The target is the bacterial endoribonuclease YbeY.

Target sequence: MVVNRQRCVPVAVKPLEGFLRRVQHTLRLPAHDVTICLLGDAAMARLNQAFRGKRGPTDVLSFPANGMRRRRGIRSAEKQRPGLSAEEGRTQRSASGPAAPFAASPSSFTSSPSSPPYLGDIAISLQAARRNARRFTRPLPQELRMLILHGMLHLAGYDHETDHGEMDRIERRLRHRLGLS

Starting minibinder sequence: QSNNAQKKIFTNLLVESAETTTDKEEKRRIIRKLELLAERFKKAGDIEYAKELEKSVKKLKKKL

Folding the sequences together gives this model.
Amino acid sequence: MVVNRQRCVPVAVKPLEGFLRRVQHTLRLPAHDVTICLLGDAAMARLNQAFRGKRGPTDVLSFPANGMRRRRGIRSAEKQRPGLSAEEGRTQRSASGPAAPFAASPSSFTSSPSSPPYLGDIAISLQAARRNARRFTRPLPQELRMLILHGMLHLAGYDHETDHGEMDRIERRLRHRLGLS
Amino acid sequence: QSNNAQKKIFTNLLVESAETTTDKEEKRRIIRKLELLAERFKKAGDIEYAKELEKSVKKLKKKL
């Protein structure tokens, strides 16, 4: 779900919840529990300070369920217009090996607990997102969707520090699939 | 552990949201999330915070 805790920047919550569900479906995490809090810079700075010591506000913070920290806000100036060629020729289904687990049919998972699996939570500063939107010359709703996607990739366990650029490639591909460029 | 402290700060923001929202559907959804988080803190061994959170949930449910 998406919870709005700020009133400085006008925002429509329901479209962002719809986008979150689309990201969860695309990542194959539709039943996982995720909450996004929309904050102002002041609340984000307090949260970031407790998370990383004395730092100012950032645009997005991710809180993974299993103690993995994601402490990276996206620097608003440098992530824009990467100008890089995305490579995407990765065919995943040409051989039989990586077949989707159709044998993991829904009924074999029915011993689920009463509570959904917890993926983690995300905090986004609307004021930082508005600054990003201006800097990158894009609509605020599109910037918010890009921050949601980035935070969700971190919650799913992608980490550019350990993957030799894999997260960057996946993020570019998913931006295309989800209509964000 | 520092990860638990950060998750508590985030969780307290949700409690405040449920206390201040005028949208009853949003309040119900946040309460359900807080119930799930209370279970997670309990499983992580933070029994005292889990009990505090359960008390907050009871108060929130009375005001629905």
């Amino acid at each position: 779900m998406v919870v709005n805790r700020q009133r400085c920047v006008p925002v429509a919550v329901k479209p962002l919840e719809g986008f979150l569900r689309r990201v969860q479906h695309t990542l194959r995490l539709p039943a996982h529990d995720v909450t996004i809090c929309l904050l102002g810079d002041a609340a984000m700075a307090r949260l970031n300070q407790a998370f990383r010591g004395k730092r100012g506000p950032t645009d997005v913070l991710s809180f993974p369920a299993n103690g993995m920290r994601r402490r990276r806000g996206i620097r608003s100036a440098e992530k824009q217009r990467p100008g890089l060629s995305a490579e995407e020729g990765r065919t995943q289904r040409s051989a039989s090996g990586p077949a989707a687990p159709f044998a993991a049919s829904p009924s074999s998972f029915t011993s689920s607990p009463s509570s959904p699996p917890y993926l983690g939570d995300i905090a986004i500063s609307l004021q930082a997102a508005r600054r990003n939107a201006r800097r990158f010359t894009r609509p605020l709703p599109q910037e918010l969707r890009m921050l949601i996607l980035h935070g969700m990739l971190h919650l799913a366990g992608y980490d550019h520090e350990t993957d030799h650029g894999e997260m960057d490639r996946i993020e570019r591909r998913l931006r295309h699939r989800l209509g964000l460029s | 552990q520092s990860n638990n402290a950060q998750k508590k700060i985030f969780t307290n923001l949700l409690v405040e949201s449920a206390e201040t929202t005028t949208d009853k559907e949003e309040k119900r959804r946040i309460i359900r999330k807080l119930e799930l988080l209370a279970e997670r803190f309990k499983k992580a061994g933070d029994i005292e915070y889990a009990k505090e959170l359960e008390k907050s949930v009871k108060k929130l449910k009375k005001k629905l």

All structures here are computed, so every effect on binding is a prediction rather than a measurement.

The first variant, I30V+L37F, alters binder Ile30, which rests on target Met1 and Val3, and binder Leu37, which meets target Tyr118. Predicted binding is about level with the starting design, which remains the running best. Val30 keeps only target Met1, while Phe37 adds target Asp121, so small losses and gains may cancel.

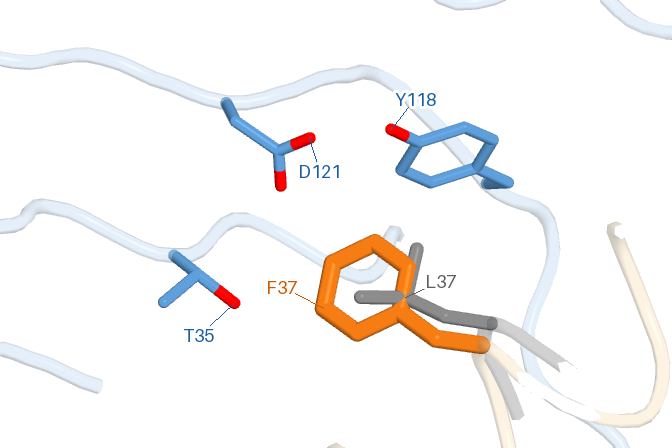
L37F beside target Thr35, Tyr118 and Asp121, with the old side chain gray, the new orange and target residues blue. These views use one predicted model apiece and draw its polar contacts as dashes; the discussion ignores those that don't recur across predictions.

In F10M+R29Y+I30V, the same valine accompanies mutations of binder Phe10, which lies against target Cys37, Phe63 and Asp121, and binder Arg29, which touches target Met1 and pairs with Glu17. The variant is predicted to lose much of its affinity. No reliable pose emerges, so blaming the missing ring or salt bridge is conjecture.

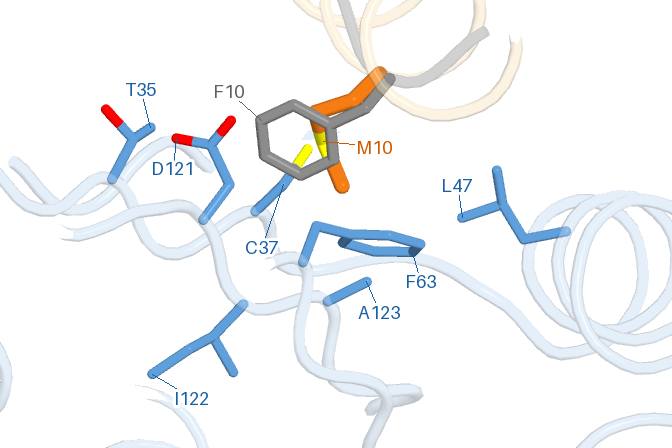
F10M with target Cys37, Phe63 and Asp121.

I9L+E16Y+K33E changes binder Ile9, next to target Leu47, and two charged binder residues: Glu16, paired with target Arg5, and Lys33, paired with target Asp33 and Asp121. Per the model, binding moves sharply downward. The binder cannot be placed with confidence; plausibly, a glutamate facing two aspartates turns attraction into repulsion.

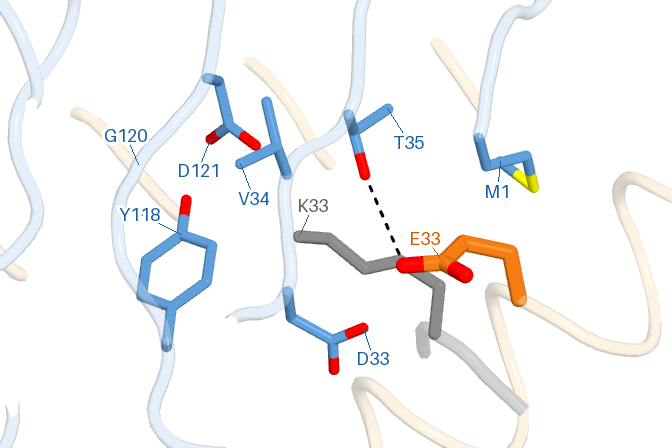
K33E with target Asp33, Thr35 and Asp121.

I9Q+F10L+R29G replaces the binder side chains facing target Leu47, Phe63 and Glu17, respectively. Predicted binding is far down against the running best. The pose shifts, and although binder Gln9 and Leu10 retain the old partners, Gly29 loses the salt bridge and only grazes target Met1. Glycine may also loosen the binder's second helix.

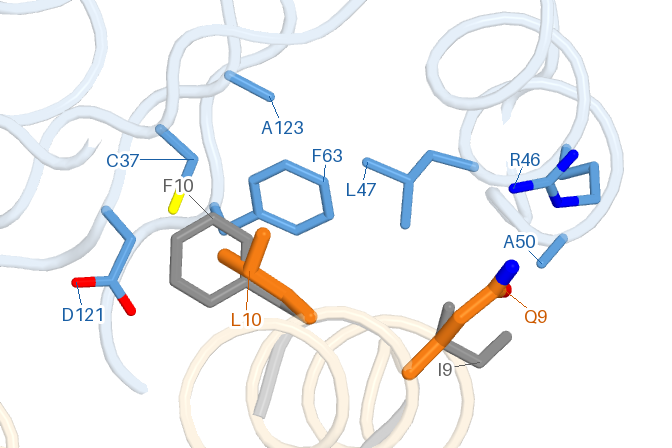
F10L and I9Q with target Cys37, Leu47 and Phe63.

N3F+N4I+K7M lies early in the binder's first helix, where Asn3 brushes target Gly67, Asn4 has no stable partner, and Lys7 hydrogen-bonds to the target backbone at Pro64 and Ala65. The variant gains predicted affinity and becomes the running best. Phe3 now covers target Phe63, Pro64, Gly67 and Met68, Ile4 reaches target Met68, and Met7 meets target Phe63 and Met68. Burying this nonpolar patch probably outweighs the lost hydrogen bonds.

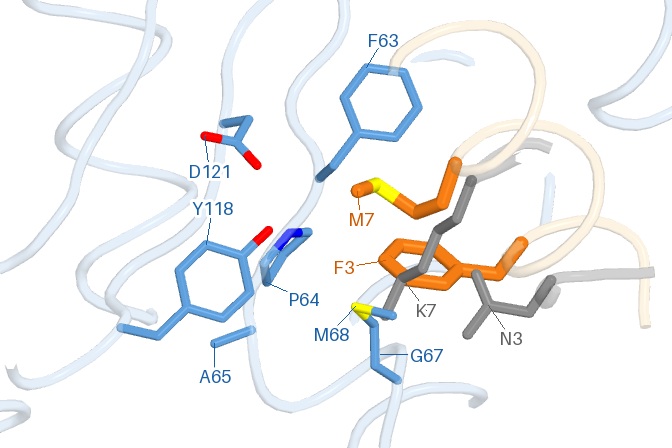
K7M and N3F with target Phe63, Pro64, Gly67 and Met68.

F3H+F10N+S17N replaces both binder rings around target Phe63, along with binder Ser17, which hydrogen-bonds to target Arg5. Modelled binding moves far below the running best. There is no trustworthy pose to inspect, but polar side chains presumably suit the hydrophobic surface poorly.

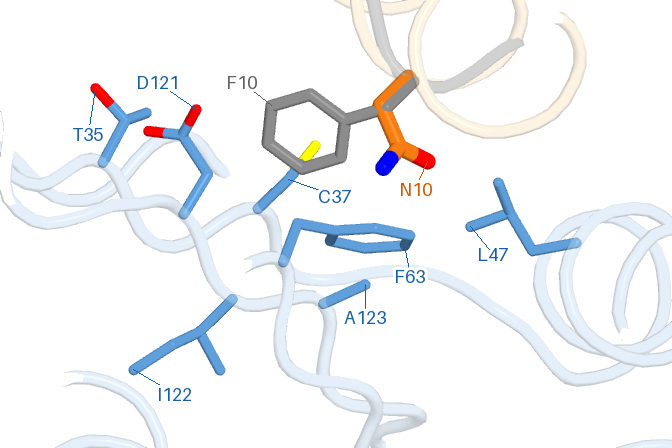
F10N, laid onto the earlier design's pose, with target Cys37, Phe63 and Ala123.

M7L+A44E changes binder Met7 and Ala44, both in contact with target Met68. Predicted binding is down. Leu7 holds only target Phe63, Glu44 finds no partner, and binder Ile4 and Phe41 also lose target Met68, suggesting that enclosing this methionine matters.

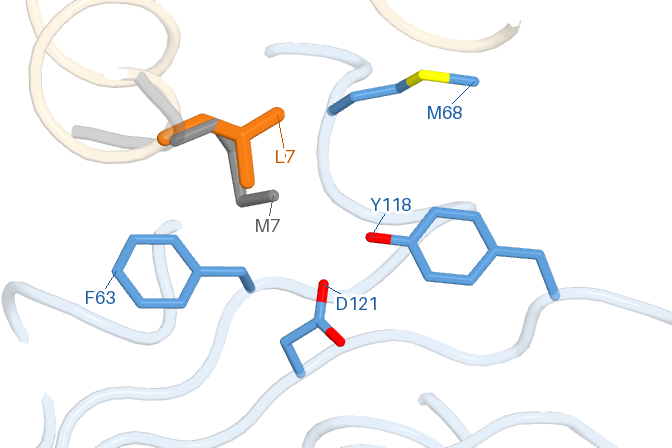
M7L with target Phe63 and Met68.

F3Q+L13V+L36F alters binder Phe3 on the nonpolar patch, Leu13 on target Arg5 and Leu39, and binder Leu36 on target Pro116. The variant loses predicted affinity. Gln3 retains only target Gly67, and the shorter Val13 scarcely reaches its neighbors. The contacts of Phe36 with target Ser115 and Tyr118 apparently cannot compensate.

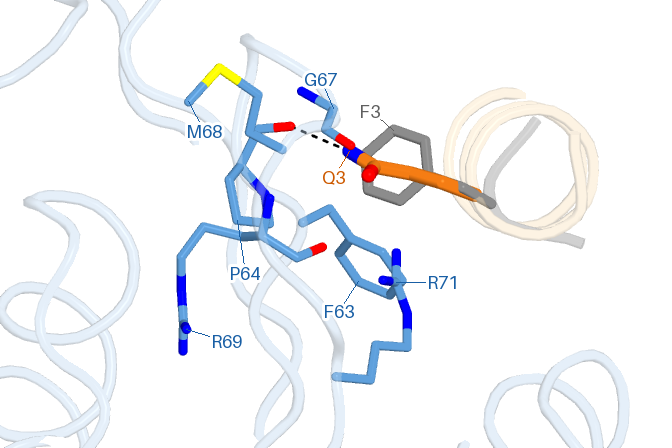
F3Q with target Phe63, Pro64, Gly67 and Met68.

R29T+R40D+F41V changes the binder's second helix, where Arg29 pairs with target Glu17, Arg40 leans on target Met68 and Tyr118, and Phe41 also meets that methionine. Per the model, binding drops steeply. No dependable pose results; lost coverage of target Met68 and a more negative helix near acidic target residues are both possible causes.

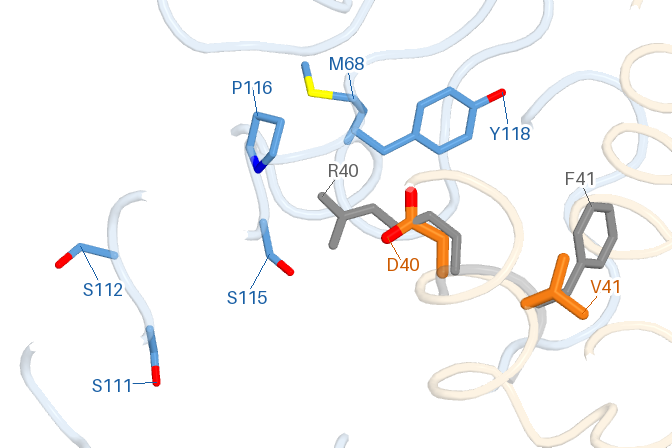
R40D and F41V with target Met68 and Tyr118.

I4L+R29I exchanges binder Ile4, on target Met68, and binder Arg29, on target Met1 and Glu17. Predicted binding is essentially flat, and the running best stands. Leu4 still touches target Met68 and Ile29 target Met1, so the salt bridge seems dispensable when packing survives.

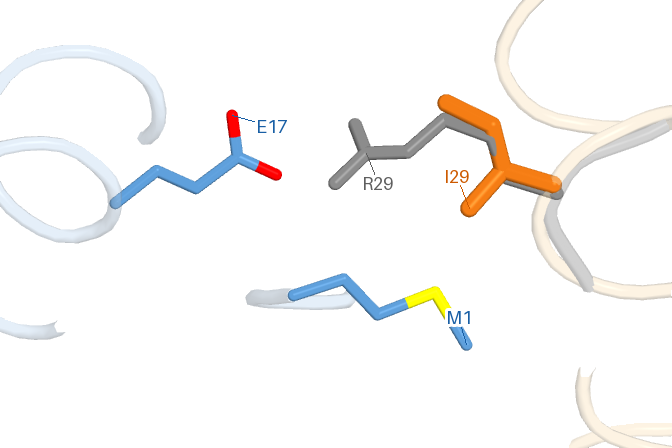
R29I with target Met1 and Glu17.

S2N+F3I+I30L alters binder Ser2, which skims target Ala50, binder Phe3 on the patch, and binder Ile30 on target Met1 and Val3. The variant suffers a large loss of predicted affinity. Asn2 has no lasting contact, Ile3 only brushes target Pro64, and Leu30 hardly reaches the old partners. A branched side chain probably cannot replace the broad ring at position 3.

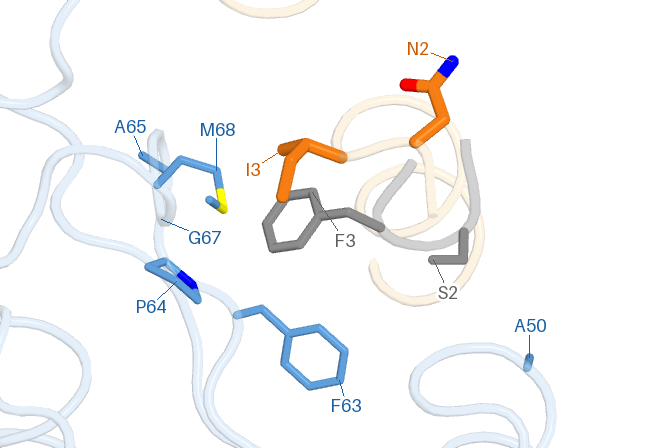
F3I and S2N with target Ala50, Phe63 and Pro64.

R29Y+K43R replaces binder Arg29, the partner of target Glu17, and binder Lys43, which just reaches target Ser112. Computed binding moves downward. Tyr29 hydrogen-bonds to target Asp33, Thr35 and the Val34 backbone, but binder Ile30 and Lys33 lose target Met1, and binder Leu14 loses target Val3. The new bonds may come at the expense of nearby packing.

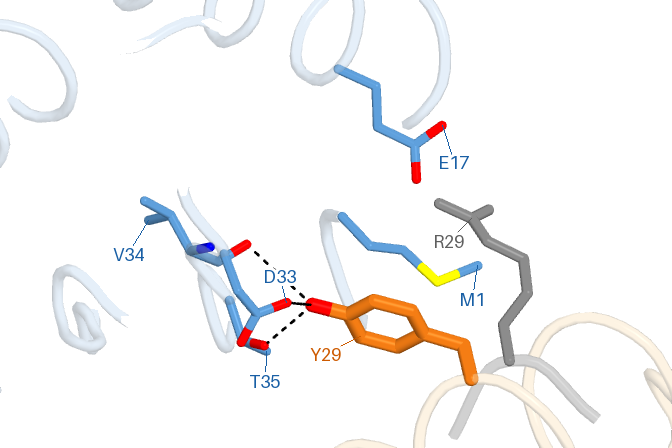
R29Y with target Met1, Glu17, Asp33, Val34 and Thr35.

F3M+F41E+A44E changes binder Phe3, Phe41 and Ala44, all bordering target Met68. Predicted binding is down by a wide margin. The binder shifts, its Met3 moves to target Asn66, and neither glutamate makes steady contact, consistent with charge being unwelcome around the methionine.

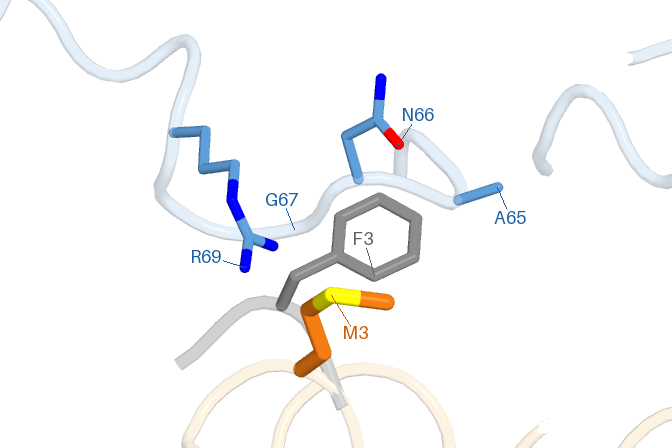
F3M, with the old binder laid onto the new pose, beside target Asn66 and Gly67.

F10R+G45V alters binder Phe10, seated on target Cys37, Phe63, Asp121 and Ala123, and the binder's loop residue Gly45, which grazes target Arg70. The variant is expected to lose affinity heavily. Its placement is uncertain, but burying arginine could be costly even near an aspartate, and valine could strain the loop.

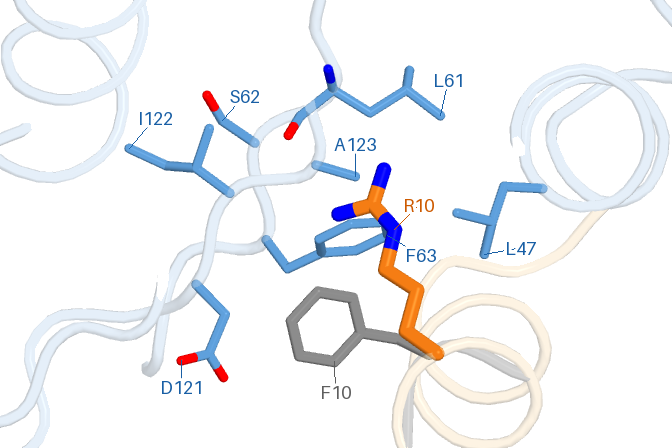
F10R, laid onto the earlier design's pose, with target Phe63, Asp121 and Ala123.

S17A+R40K changes binder Ser17, hydrogen-bonded to target Arg5, and binder Arg40, against target Met68 and Tyr118. Per the model, binding moves upward, and both mutations are carried forward. Ala17 and Lys40 preserve the packing, while binder Thr20 takes over the hydrogen bond. The contacts explain little of the gain; alanine's preference for helices may contribute.

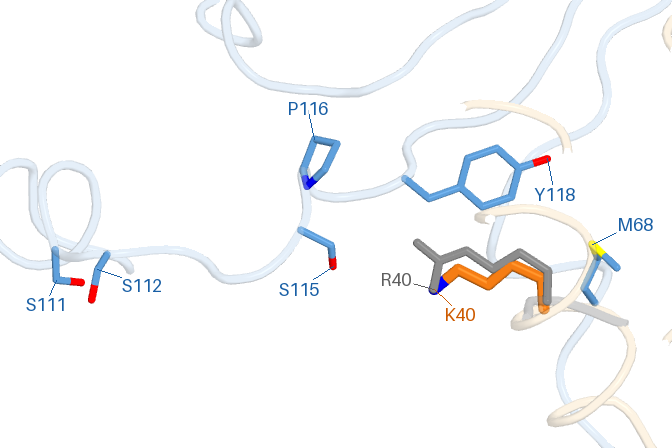
R40K with target Met68 and Tyr118.

S2P+Q6A+I30L replaces binder Ser2, now without a steady partner; Gln6, which touches target Phe63 and hydrogen-bonds to the target's Leu47 backbone; and Ile30, on target Met1 and Val3. Predicted binding is up, making this the running best. Binder Pro2, Phe3 and Ala6 all meet target Phe51, Ala6 also touches target Ala50 and Phe63, and Leu30 keeps target Met1. A smaller residue at position 6 may let the helix settle closer.

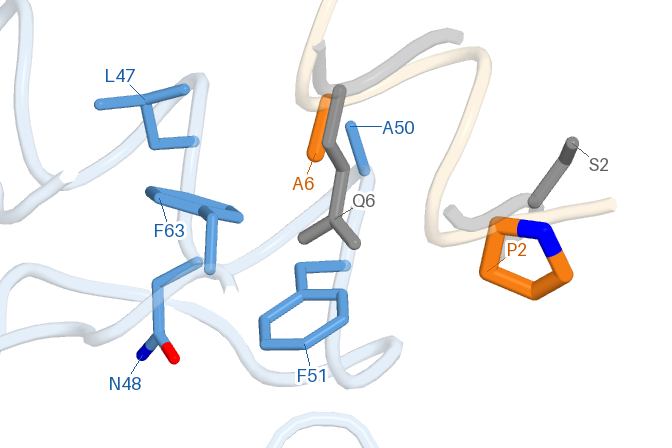
Q6A and S2P with target Leu47, Ala50, Phe51 and Phe63.

F3W+I4Y+L14S alters binder Phe3 and Ile4, both on target Met68, and binder Leu14, on target Val3 and Thr35. The variant loses a great deal of predicted affinity. Trp3 gives up target Phe63 and Pro64, and binder Tyr4 and Ser14 make no stable contact. The larger rings may fit poorly, while serine seems too short.

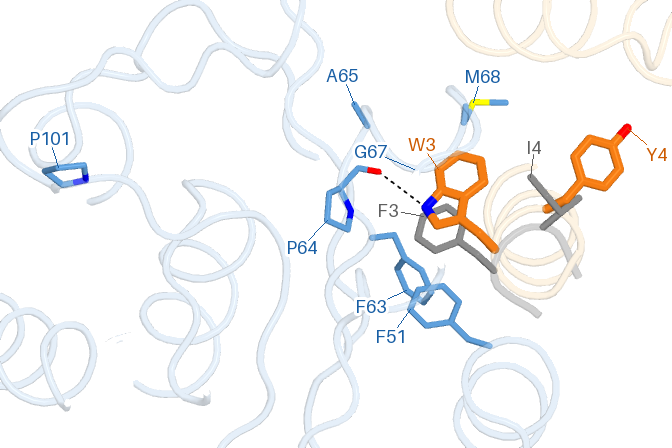
F3W and I4Y with target Phe51, Phe63 and Met68.

I4V+L14Y+L36G revisits binder Ile4 and Leu14, with those same partners, and changes binder Leu36, now against target Asp33 and Tyr118. Modelled binding moves downward. Tyr14 adds target Cys37 and a hydrogen bond to target Asp121, but binder Val4 and Gly36 lose touch, and Thr20 releases target Arg5. These losses, perhaps with a glycine-weakened helix, appear to dominate.

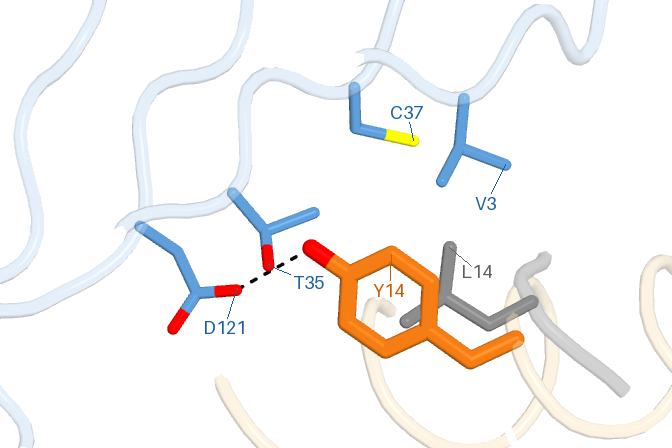
L14Y with target Val3, Thr35, Cys37 and Asp121.

The best design overall carries S2P+N3F+N4I+Q6A+K7M+S17A+I30L+R40K. Its interface is modelled with confidence, and it is predicted to bind far better than the starting design.

Final sequence: QPFIAAMKIFTNLLVEAAETTTDKEEKRRLIRKLELLAEKFKKAGDIEYAKELEKSVKKLKKKL

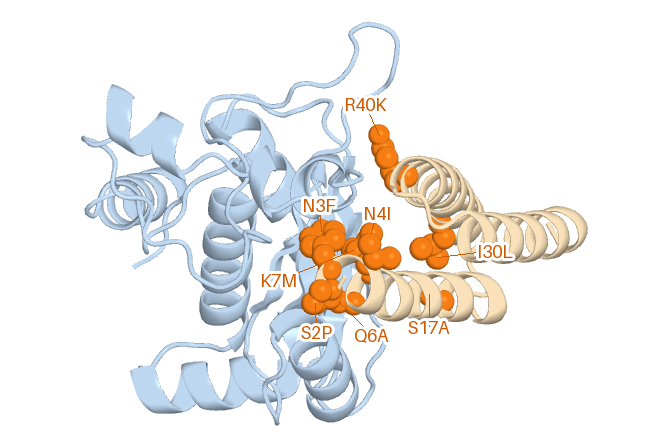
The final complex, with the target pale blue, the binder pale orange and side chains that differ from the start as orange spheres.

The predictions favor a binder whose first helix presents a nonpolar face to target Phe51, Phe63 and Met68: phenylalanine at position 3, isoleucine or leucine at 4, methionine at 7, and compact residues at 2 and 6. Further along, they favor keeping binder Phe10 over target Cys37, leucines at 13 and 14, and binder Glu16, Ala17 and Thr20 around target Arg5. On the second helix, the preferred design places Lys33 between target Asp33 and Asp121, and uses binder Leu36, Leu37, Lys40 and Phe41 to cover target Tyr118 and Met68. Binder positions 29 and 30 tolerate some aliphatic substitutions.

The predictions disfavor replacing binder Phe3 or Phe10, placing acidic residues near the target's aspartates or Met68, introducing glycine into the second helix, and trading packing for extra hydrogen bonds. Because the mutations come in groups, each single-position preference remains an inference.